The starting design was a nanobody directed against a DUF2442 domain-containing protein. Its three complementarity-determining regions (CDRs) lay across a largely helical surface, with CDR3 extending to a neighbouring strand. All structures were computed, and each verdict on binding came from scoring a predicted interface, not from an experiment.

Target sequence: MLEAVPSQNVPYGADQTLFVVIDRRDKGKEIRVERYDLDTTISELVAGCFNDPIKVISFNTLEHWMKDISIDVAGEIRARCDIDGIRLPDYLSDFVESHS

Starting nanobody: DVQLVESGGGLVQAGGSLRLSCAASGFTFSNLYMYWGRQAPGKGREWVSGINPRGSRTAYASSVKGRFTISRDNAKNTLYLQMNNLKPEDTALYYCAKLDYSDLEGGGGDDFGYWGQGTQVTVSS

Backbone model:
Amino acid sequence: MLEAVPSQNVPYGADQTLFVVIDRRDKGKEIRVERYDLDTTISELVAGCFNDPIKVISFNTLEHWMKDISIDVAGEIRARCDIDGIRLPDYLSDFVESHS
Amino acid sequence: DVQLVESGGGLVQAGGSLRLSCAASGFTFSNLYMYWGRQAPGKGREWVSGINPRGSRTAYASSVKGRFTISRDNAKNTLYLQMNNLKPEDTALYYCAKLDYSDLEGGGGDDFGYWGQGTQVTVSS
């Protein structure tokens, strides 16, 4: 279970949802990378903007729920690669395979 | 409020054609990958086709490739599925979908985030 993400630059309001990529960096350190937009987050994943993503979590900080959406994100990555005619980036192979 | 409203389904003879429409509202349609899926009686949801935001690239499940064409009109916030040479095995509830996990009612863990209510397509032999 992941702890709640600190709210640096998180907007407040009704239906506040953010997306957190748990990204493993050098020496095994896990970094929580916060985003407001899932489509952009997935585009960044495909573009290689992360090091070793291991999970993606959806948080609603107003209604206080969270959901691990890694399986759905992995499926979206595969679908986008297929549509765009590109191979899955090598660094995402473990993420996609772990969450299929 | 996000809405996806499918239309254009119906009863059609094998070999026939139908064009499905999906009217989208409540989000910036032109920014998103959009999908068609279907669910036949007693089966799970099946990915059918997808299209990139600009509409310049598409992909299809092998079972429909060559017969179905996905398209979009970003000025009208509408997604389309042209279905030709229909077969009885195409009988299903057809729905459009987009990625969305911003609430608890978002898609399951399988294929898609947010779905419309669907439009029924029934292909008789």

Residues are numbered sequentially along each chain, not by an antibody scheme. Target Ile83 was surrounded by binder Tyr33 and Tyr35 of CDR1 and Arg57 and Ala59 of CDR2. The tyrosines also formed hydrogen bonds to target Asp84 and Glu76, respectively, and binder Leu32 rested against target Asp39. In CDR3, Leu99 met target Leu38, Ile42 and Glu76, while Leu104 reached target Trp65. Binder Tyr101 lay against target Leu38 and Ile69 and hydrogen-bonded to Asp72.

Each mutant was made from, and compared with, the best design up to that point, called the parent.

## Mutant 1: positions 50, 51 and 57

The combination p.Gly50Leu + p.Ile51Thr + p.Arg57Lys gave a large predicted loss. In the parent, CDR2 residues Gly50 and Ile51 grazed target Ile83, and Arg57 lay against both Ile83 and Asp84. The mutant could not be placed with confidence. A leucine in place of glycine may have crowded Ile83, but its effect was not separated from those of the other mutations.

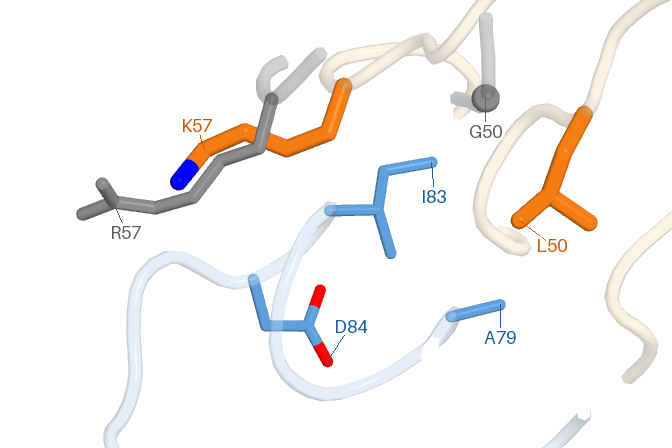
The mutations p.Arg57Lys and p.Gly50Leu, with old side chains in gray, new ones in orange, and target Ala79, Ile83 and Asp84 in blue. Dashes in these pictures mark polar contacts in a single prediction; a bond that most other predictions lack is treated as absent in the text.

## Mutant 2: position 58

With p.Thr58Ser the modelled interface improved, and this mutant became the parent. Threonine and serine both made only marginal contact with target Ile83, so the contacts did not explain the gain. Removing the methyl branch while keeping the hydroxyl may have eased the local conformation of CDR2.

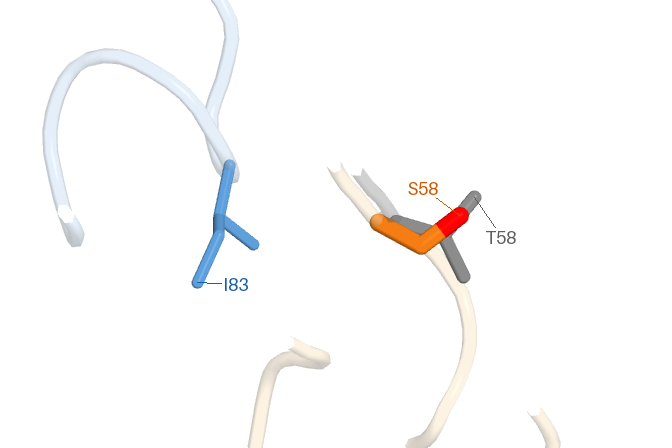
The site of p.Thr58Ser beside target Ile83.

## Mutant 3: positions 101, 104 and 109

Together, p.Tyr101Trp + p.Leu104Tyr + p.Gly109Tyr were predicted to be harmful. Binder Trp101 kept the packing against target Leu38, Ile69 and Asp72 but lacked the tyrosine's hydrogen bond to Asp72. Leu104 had no stable partner in this parent, whereas Tyr104 met target Lys67. Tyr109 merely brushed target Ile71 and Asp72, little more than glycine had done. The added aromatic bulk brought no net benefit.

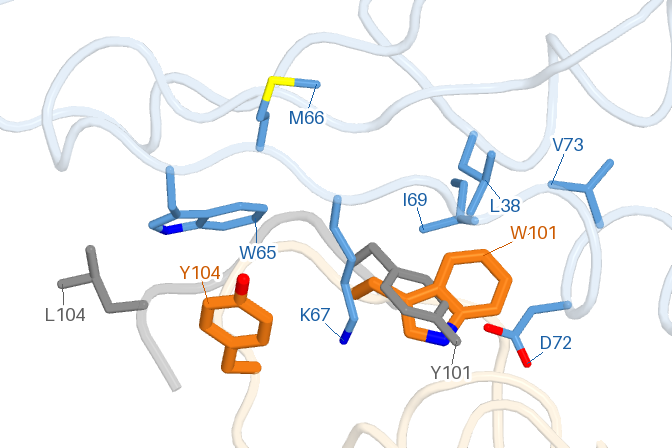
The mutations p.Tyr101Trp and p.Leu104Tyr among target residues including Leu38, Trp65, Lys67, Ile69 and Asp72.

## Mutant 4: positions 50, 104 and 109

For p.Gly50Ile + p.Leu104Tyr + p.Gly109Glu, the predicted loss was severe, and no reliable pose emerged. Binder Gly50 had sat at the edge of target Ile83, and Gly109 near target Asp72. Crowding by the isoleucine and repulsion between the new glutamate and Asp72 were both plausible, though neither was tested alone.

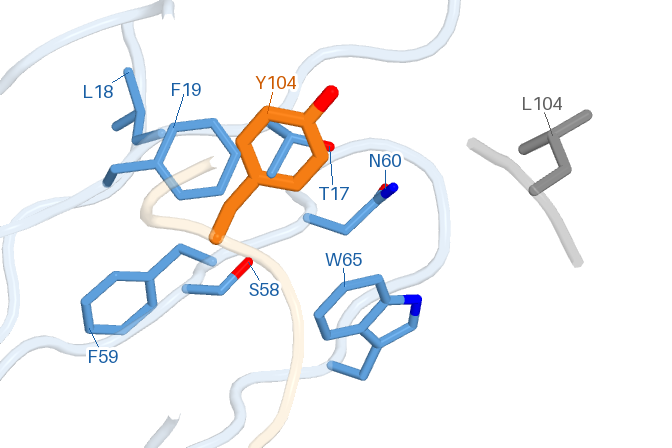
The mutation p.Leu104Tyr, laid onto the parent's pose, near target Thr17, Phe19, Ser58 and Trp65.

## Mutant 5: position 33

The single mutation p.Tyr33His was predicted to be strongly deleterious. Binder Tyr33 had packed against target Arg80, Ile83 and Asp84 and hydrogen-bonded to the last of these; with histidine, the binding mode became uncertain. The shorter, more polar imidazole probably could not both cover the isoleucine and reach the aspartate.

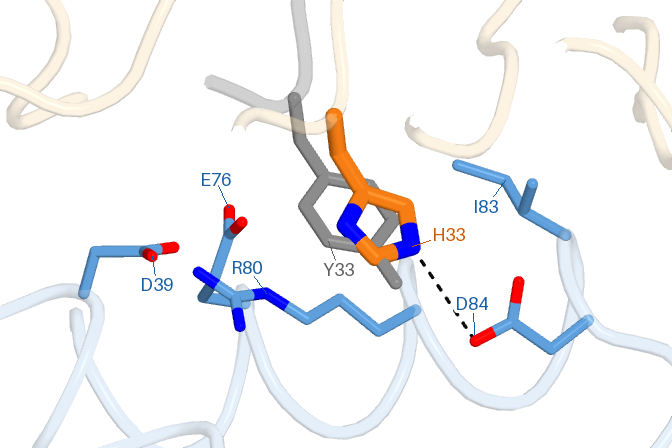
The site of p.Tyr33His with target Asp39, Glu76, Arg80, Ile83 and Asp84.

## Mutant 6: positions 57, 103 and 104

Introducing p.Arg57Gly + p.Asp103Asn + p.Leu104Pro brought a predicted gain, and all were carried forward. Gly57 gave up the arginine's packing against target Ile83 and Asp84, retaining only a light touch on Ile83. Its neighbours engaged instead: binder Asn52 packed against Ile83 and hydrogen-bonded to Asp84, and binder Ser58 formed a backbone-to-backbone hydrogen bond with Ile83.

In CDR3, Pro104 settled against target Trp65, where the leucine had made no lasting contact, and Asn103 lost the aspartate's faint contact with that ring. Removing the long arginine may have let CDR2 approach more closely, and proline often packs well on aromatic rings, but the gain belonged to the set as a whole.

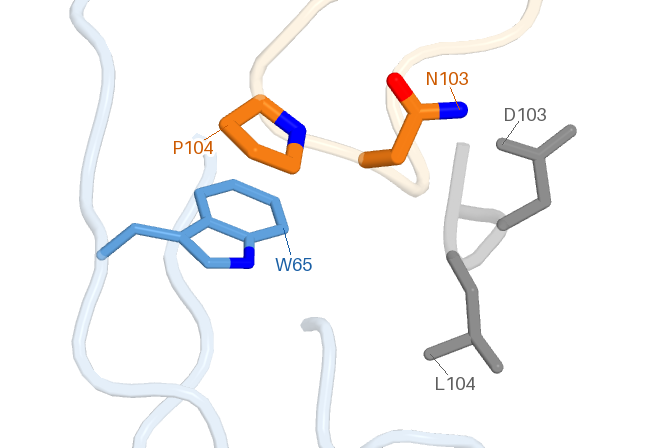
The mutations p.Leu104Pro and p.Asp103Asn by target Trp65, with the old binder laid onto the new pose.

## Mutant 7: positions 35, 59 and 106

After p.Tyr35Leu + p.Ala59Met + p.Gly106Asp, the modelled interface deteriorated sharply and had no dependable pose. Any of the mutations could have contributed. Leucine lacked the hydroxyl with which Tyr35 had bonded to target Glu76. Methionine needed more room than Ala59 had occupied against target Asp82 and Ile83. Aspartate may have altered the backbone through which Gly106 had bonded to target Lys67.

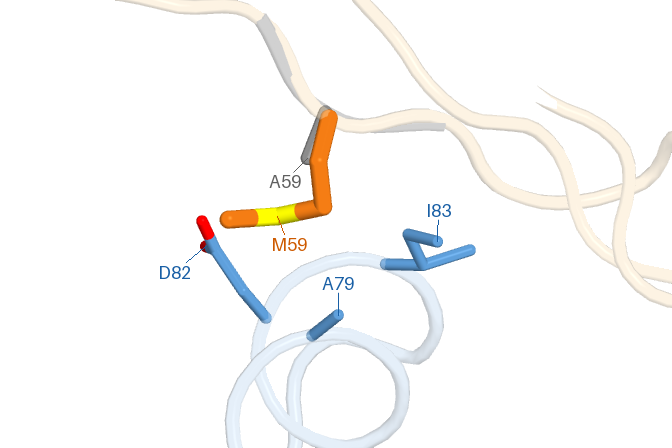
The mutation p.Ala59Met, superposed on the parent's pose, with target Ala79, Asp82 and Ile83.

## Mutant 8: positions 57, 102 and 104

The set p.Gly57Arg + p.Ser102Asn + p.Pro104Ala produced a predicted loss. Arg57 regained its packing against target Ile83 and Asp84, but binder Asn52 lost its hold on them, and the backbone bond between binder Ser58 and Ile83 disappeared. In CDR3, residue 102 still skimmed target Thr17 and Trp65, and Ala104 still lay on Trp65. This reversal of the CDR2 pattern in mutant 6 suggested that arginine hindered its neighbours, although it was again not isolated.

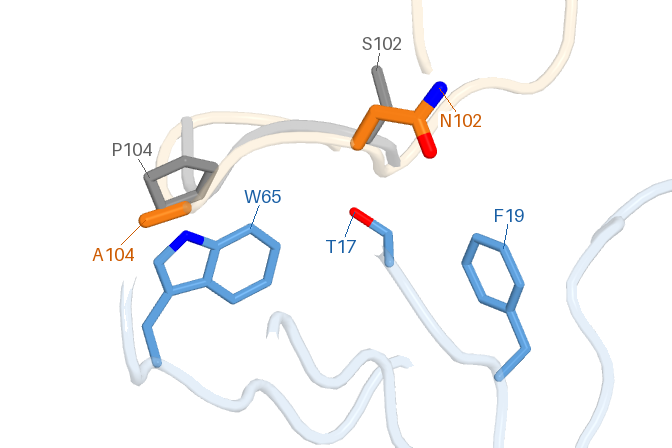
The mutations p.Pro104Ala and p.Ser102Asn alongside target Thr17, Phe19 and Trp65.

## Mutant 9: positions 35, 50 and 99

Combining p.Tyr35Phe + p.Gly50Asn + p.Leu99Phe was predicted to be very harmful and left the pose unresolved. Phe35 could not supply the tyrosine's hydrogen bond to target Glu76, Asn50 added a side chain beside target Ile83, and Phe99 enlarged a residue already fitted against target Leu38 and Glu76. Like the earlier replacements of Gly50, this one came with other changes, so the cause remained open.

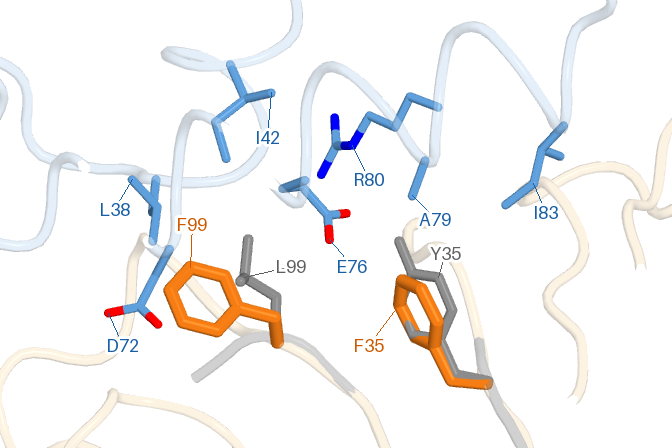
The mutations p.Leu99Phe and p.Tyr35Phe, laid onto the parent's pose, near target Leu38, Ile42, Glu76 and Ile83.

## Mutant 10: position 102

The conservative p.Ser102Thr was predicted to be neutral, and the parent was retained. Binder Ser102 had only glancing contact with target Thr17 and Trp65, and threonine had none that persisted. Little appeared to depend on this side chain.

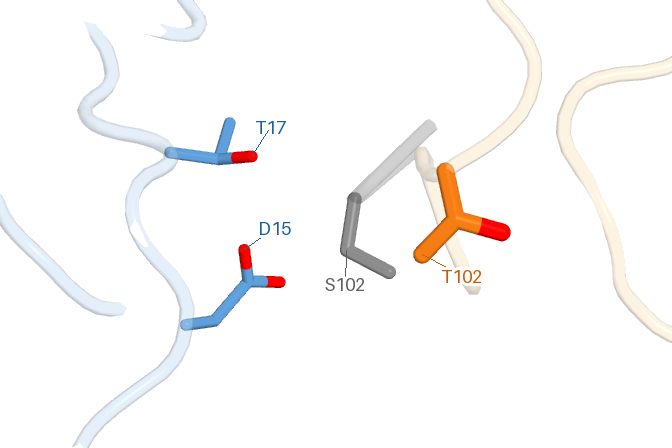
The site of p.Ser102Thr with target Asp15 and Thr17.

## Mutant 11: position 52

On its own, p.Asn52Leu caused a large predicted loss, with no trustworthy pose. Binder Asn52 had lain against target Ile83 while hydrogen-bonding to Asp84. Leucine offered similar size but no side-chain donor, which pointed to the amide as the important feature beside that carboxylate.

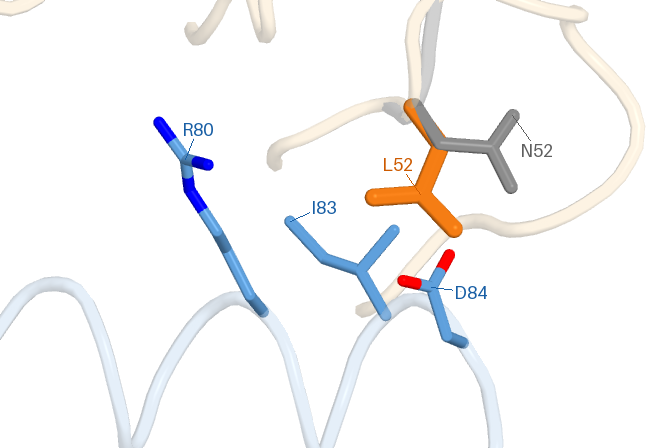
The mutation p.Asn52Leu, superposed on the parent's pose, with target Arg80, Ile83 and Asp84.

## Mutant 12: position 109

The mutation p.Gly109Ser was predicted to be harmless but was not carried forward. The backbone of binder Gly109 had hydrogen-bonded to target Asp72, whereas serine made no consistent contact. That particular bond therefore seemed dispensable.

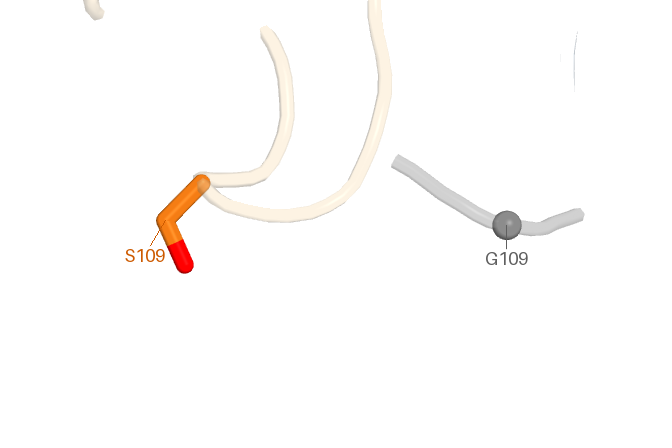
The site of p.Gly109Ser, with the old binder laid onto the new pose and no target residue near enough to draw.

## Mutant 13: position 103

From p.Asn103Gly came a predicted gain and a new parent. Asparagine had made no stable contact, and glycine only grazed target Trp65. The clearer changes lay elsewhere: binder Leu99 now packed against target Ile42, and the backbone of binder Ser102 bonded to target Thr17. Glycine's conformational freedom may have allowed CDR3 to seat more closely.

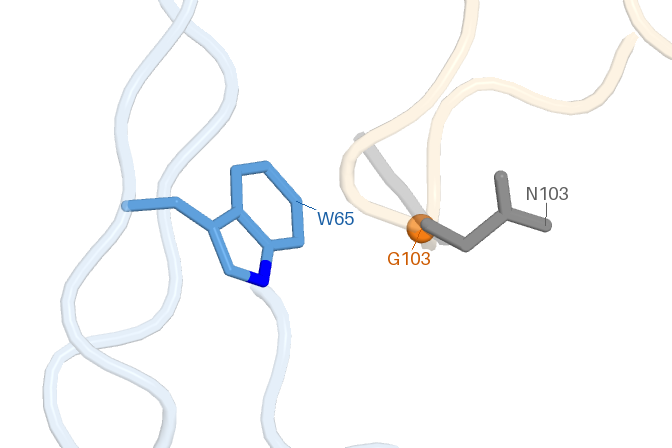
The site of p.Asn103Gly next to target Trp65.

## Mutant 14: positions 57, 99 and 104

With p.Gly57Trp + p.Leu99Tyr + p.Pro104Ala, the modelled interface deteriorated greatly, and the binder could not be positioned reliably. Tryptophan put bulk where glycine had just reached target Ile83, and tyrosine may have overfilled the leucine's site among target Leu38, Ile42 and Glu76. Alanine also removed the proline ring that had rested on target Trp65. Their separate costs were unknown.

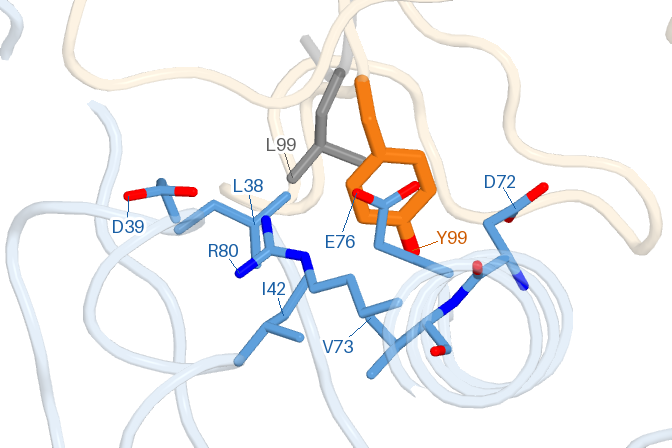
The mutation p.Leu99Tyr, laid onto the parent's pose, among target residues including Leu38, Ile42 and Glu76.

## Mutant 15: position 103

The mutation p.Gly103Ile was predicted to be deleterious. Isoleucine lost the glycine's slight contact with target Trp65. Backbone hydrogen bonds also vanished, from binder Ser102 to target Thr17 and from binder Gly108 and Gly109 to target Asp72. New packing of binder Tyr101 on target Phe19, and of binder Phe112 on target Glu76, did not compensate. A β-branched residue probably restricted the loop, consistent with the advantage of glycine over asparagine.

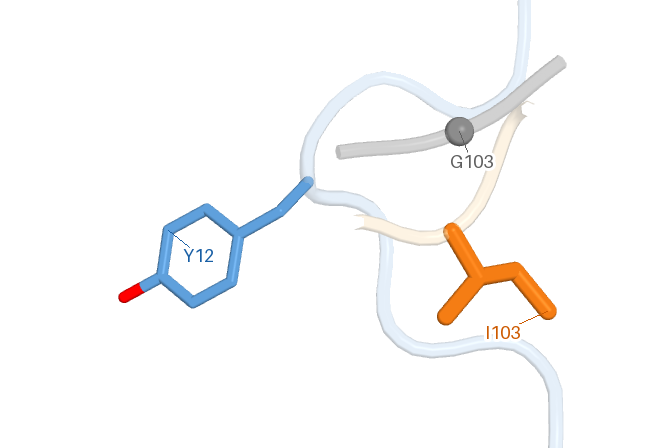
The site of p.Gly103Ile near target Tyr12, with the old binder laid onto the new pose.

## Mutant 16: position 33

For p.Tyr33Trp, the predicted loss was large. Tryptophan still covered target Arg80, Ile83 and Asp84 but made no hydrogen bond to Asp84. CDR3 was affected too: although binder Phe112 gained contact with target Glu76, Tyr101 lost its packing on target Asp72 and its backbone bond to target Ser58, and Ser102 lost its bond to target Thr17. Taken with the histidine mutant, this suggested that position 33 needed tyrosine's shape and hydroxyl, not merely an aromatic ring.

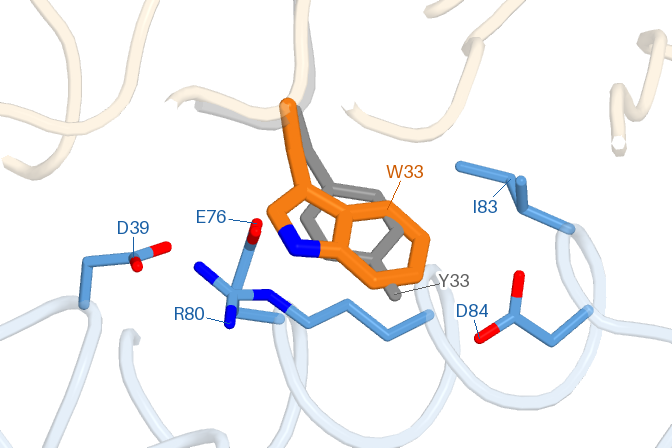
The mutation p.Tyr33Trp amid target Asp39, Glu76, Arg80, Ile83 and Asp84.

## Mutant 17: position 101

Following p.Tyr101Ile, the modelled interface deteriorated. Isoleucine preserved packing against target Leu38, Ile69 and Asp72, but neither the side-chain hydrogen bond to Asp72 nor the backbone bond to target Ser58. Binder Leu99 also lost its packing on target Ile42. Nonpolar contact alone seemed a poor substitute for the tyrosine's mixed interactions.

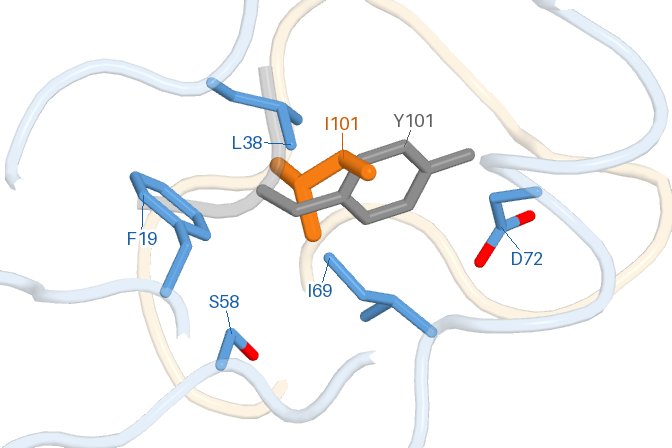
The site of p.Tyr101Ile with target Phe19, Leu38, Ser58, Ile69 and Asp72.

## Mutant 18: positions 58, 99 and 106

Jointly, p.Ser58His + p.Leu99Asn + p.Gly106Glu were predicted to be highly deleterious. Binder His58 kept the backbone bond to target Ile83. Asn99 retained contact with target Glu76 but not with the hydrophobic Leu38 and Ile42. Glu106 lost the glycine's backbone bond to target Lys67 and formed no salt bridge in return, while binder Gly108 and Gly109 released target Asp72. The lost contacts implicated CDR3 without singling out either mutation there.

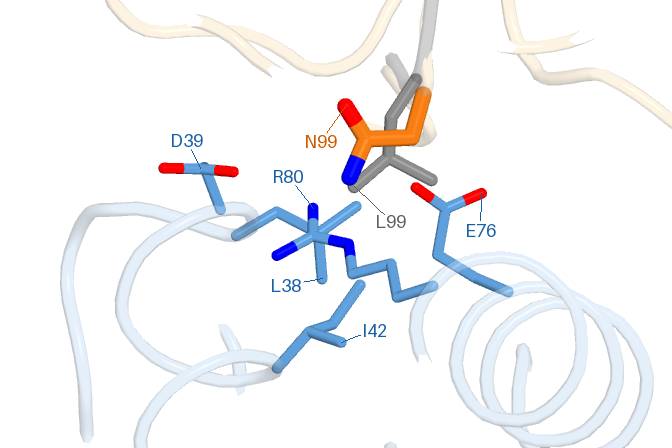
The mutation p.Leu99Asn with target Leu38, Asp39, Ile42, Glu76 and Arg80.

## Mutant 19: position 101

The mutation p.Tyr101Gln was predicted to be neutral, leaving the parent in place. Glutamine exchanged the tyrosine's contacts for a different set: it packed against target Phe19, hydrogen-bonded to the backbone of target Leu38, and bonded through its own backbone to target Thr17. Binder Phe112 gained packing on target Leu38, Ile69 and Val73. Meanwhile binder Tyr35 and Leu99 lost packing on target Glu76 and Ile42, respectively, and binder Gly108 lost its bond to target Asp72. The tyrosine's own bond to Asp72 thus appeared replaceable when other polar and nonpolar contacts took over.

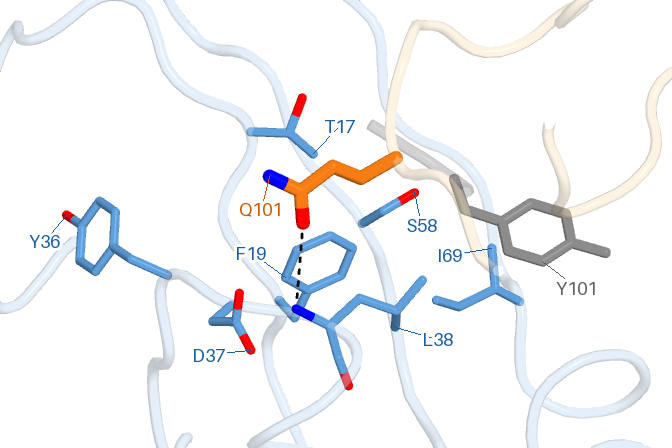
The site of p.Tyr101Gln among target residues including Thr17, Phe19, Leu38, Ser58 and Ile69.

## The best design and the target's preferences

Mutant 13 was the best design overall, with a confidently modelled interface and a large predicted gain over the start. Its net changes were p.Arg57Gly + p.Thr58Ser + p.Asp103Gly + p.Leu104Pro.

Final nanobody: DVQLVESGGGLVQAGGSLRLSCAASGFTFSNLYMYWGRQAPGKGREWVSGINPRGSGSAYASSVKGRFTISRDNAKNTLYLQMNNLKPEDTALYYCAKLDYSGPEGGGGDDFGYWGQGTQVTVSS

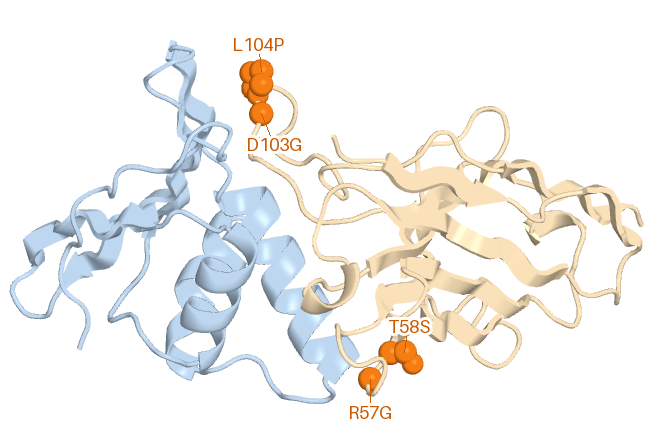
The whole final complex, with the target in pale blue, the binder in pale orange, and side chains that differ from the start as orange spheres.

The predictions favored a binder that enclosed target Ile83 while offering hydrogen bonds to the nearby carboxylates. Binder Tyr33 and Asn52, each touching Ile83 and bonding to Asp84, had the firmest support from single mutations. Combined mutations and the modelled contacts also supported Tyr35 as a partner for target Glu76, and a medium-sized aliphatic residue, Leu99, against target Leu38 and Ile42. Small residues were preferred elsewhere in CDR2: serine at 58 and, less certainly, glycine at 50 and 57 and alanine at 59.

In CDR3, the models favored a residue at 101 that both packed and made a side-chain hydrogen bond, as tyrosine and glutamine did. They also preferred glycine at 103, in a loop that laid Pro104 on target Trp65 and presented its backbone to target Thr17, Ser58, Lys67 and Asp72. Small changes at binder positions 102 and 109 were tolerated. The predictions argued against removing the hydrogen-bond donors facing target Asp84, placing isoleucine at binder position 101 or 103, and, on less direct evidence, adding bulk beside target Ile83 or replacing binder Leu99 with an aromatic or polar residue.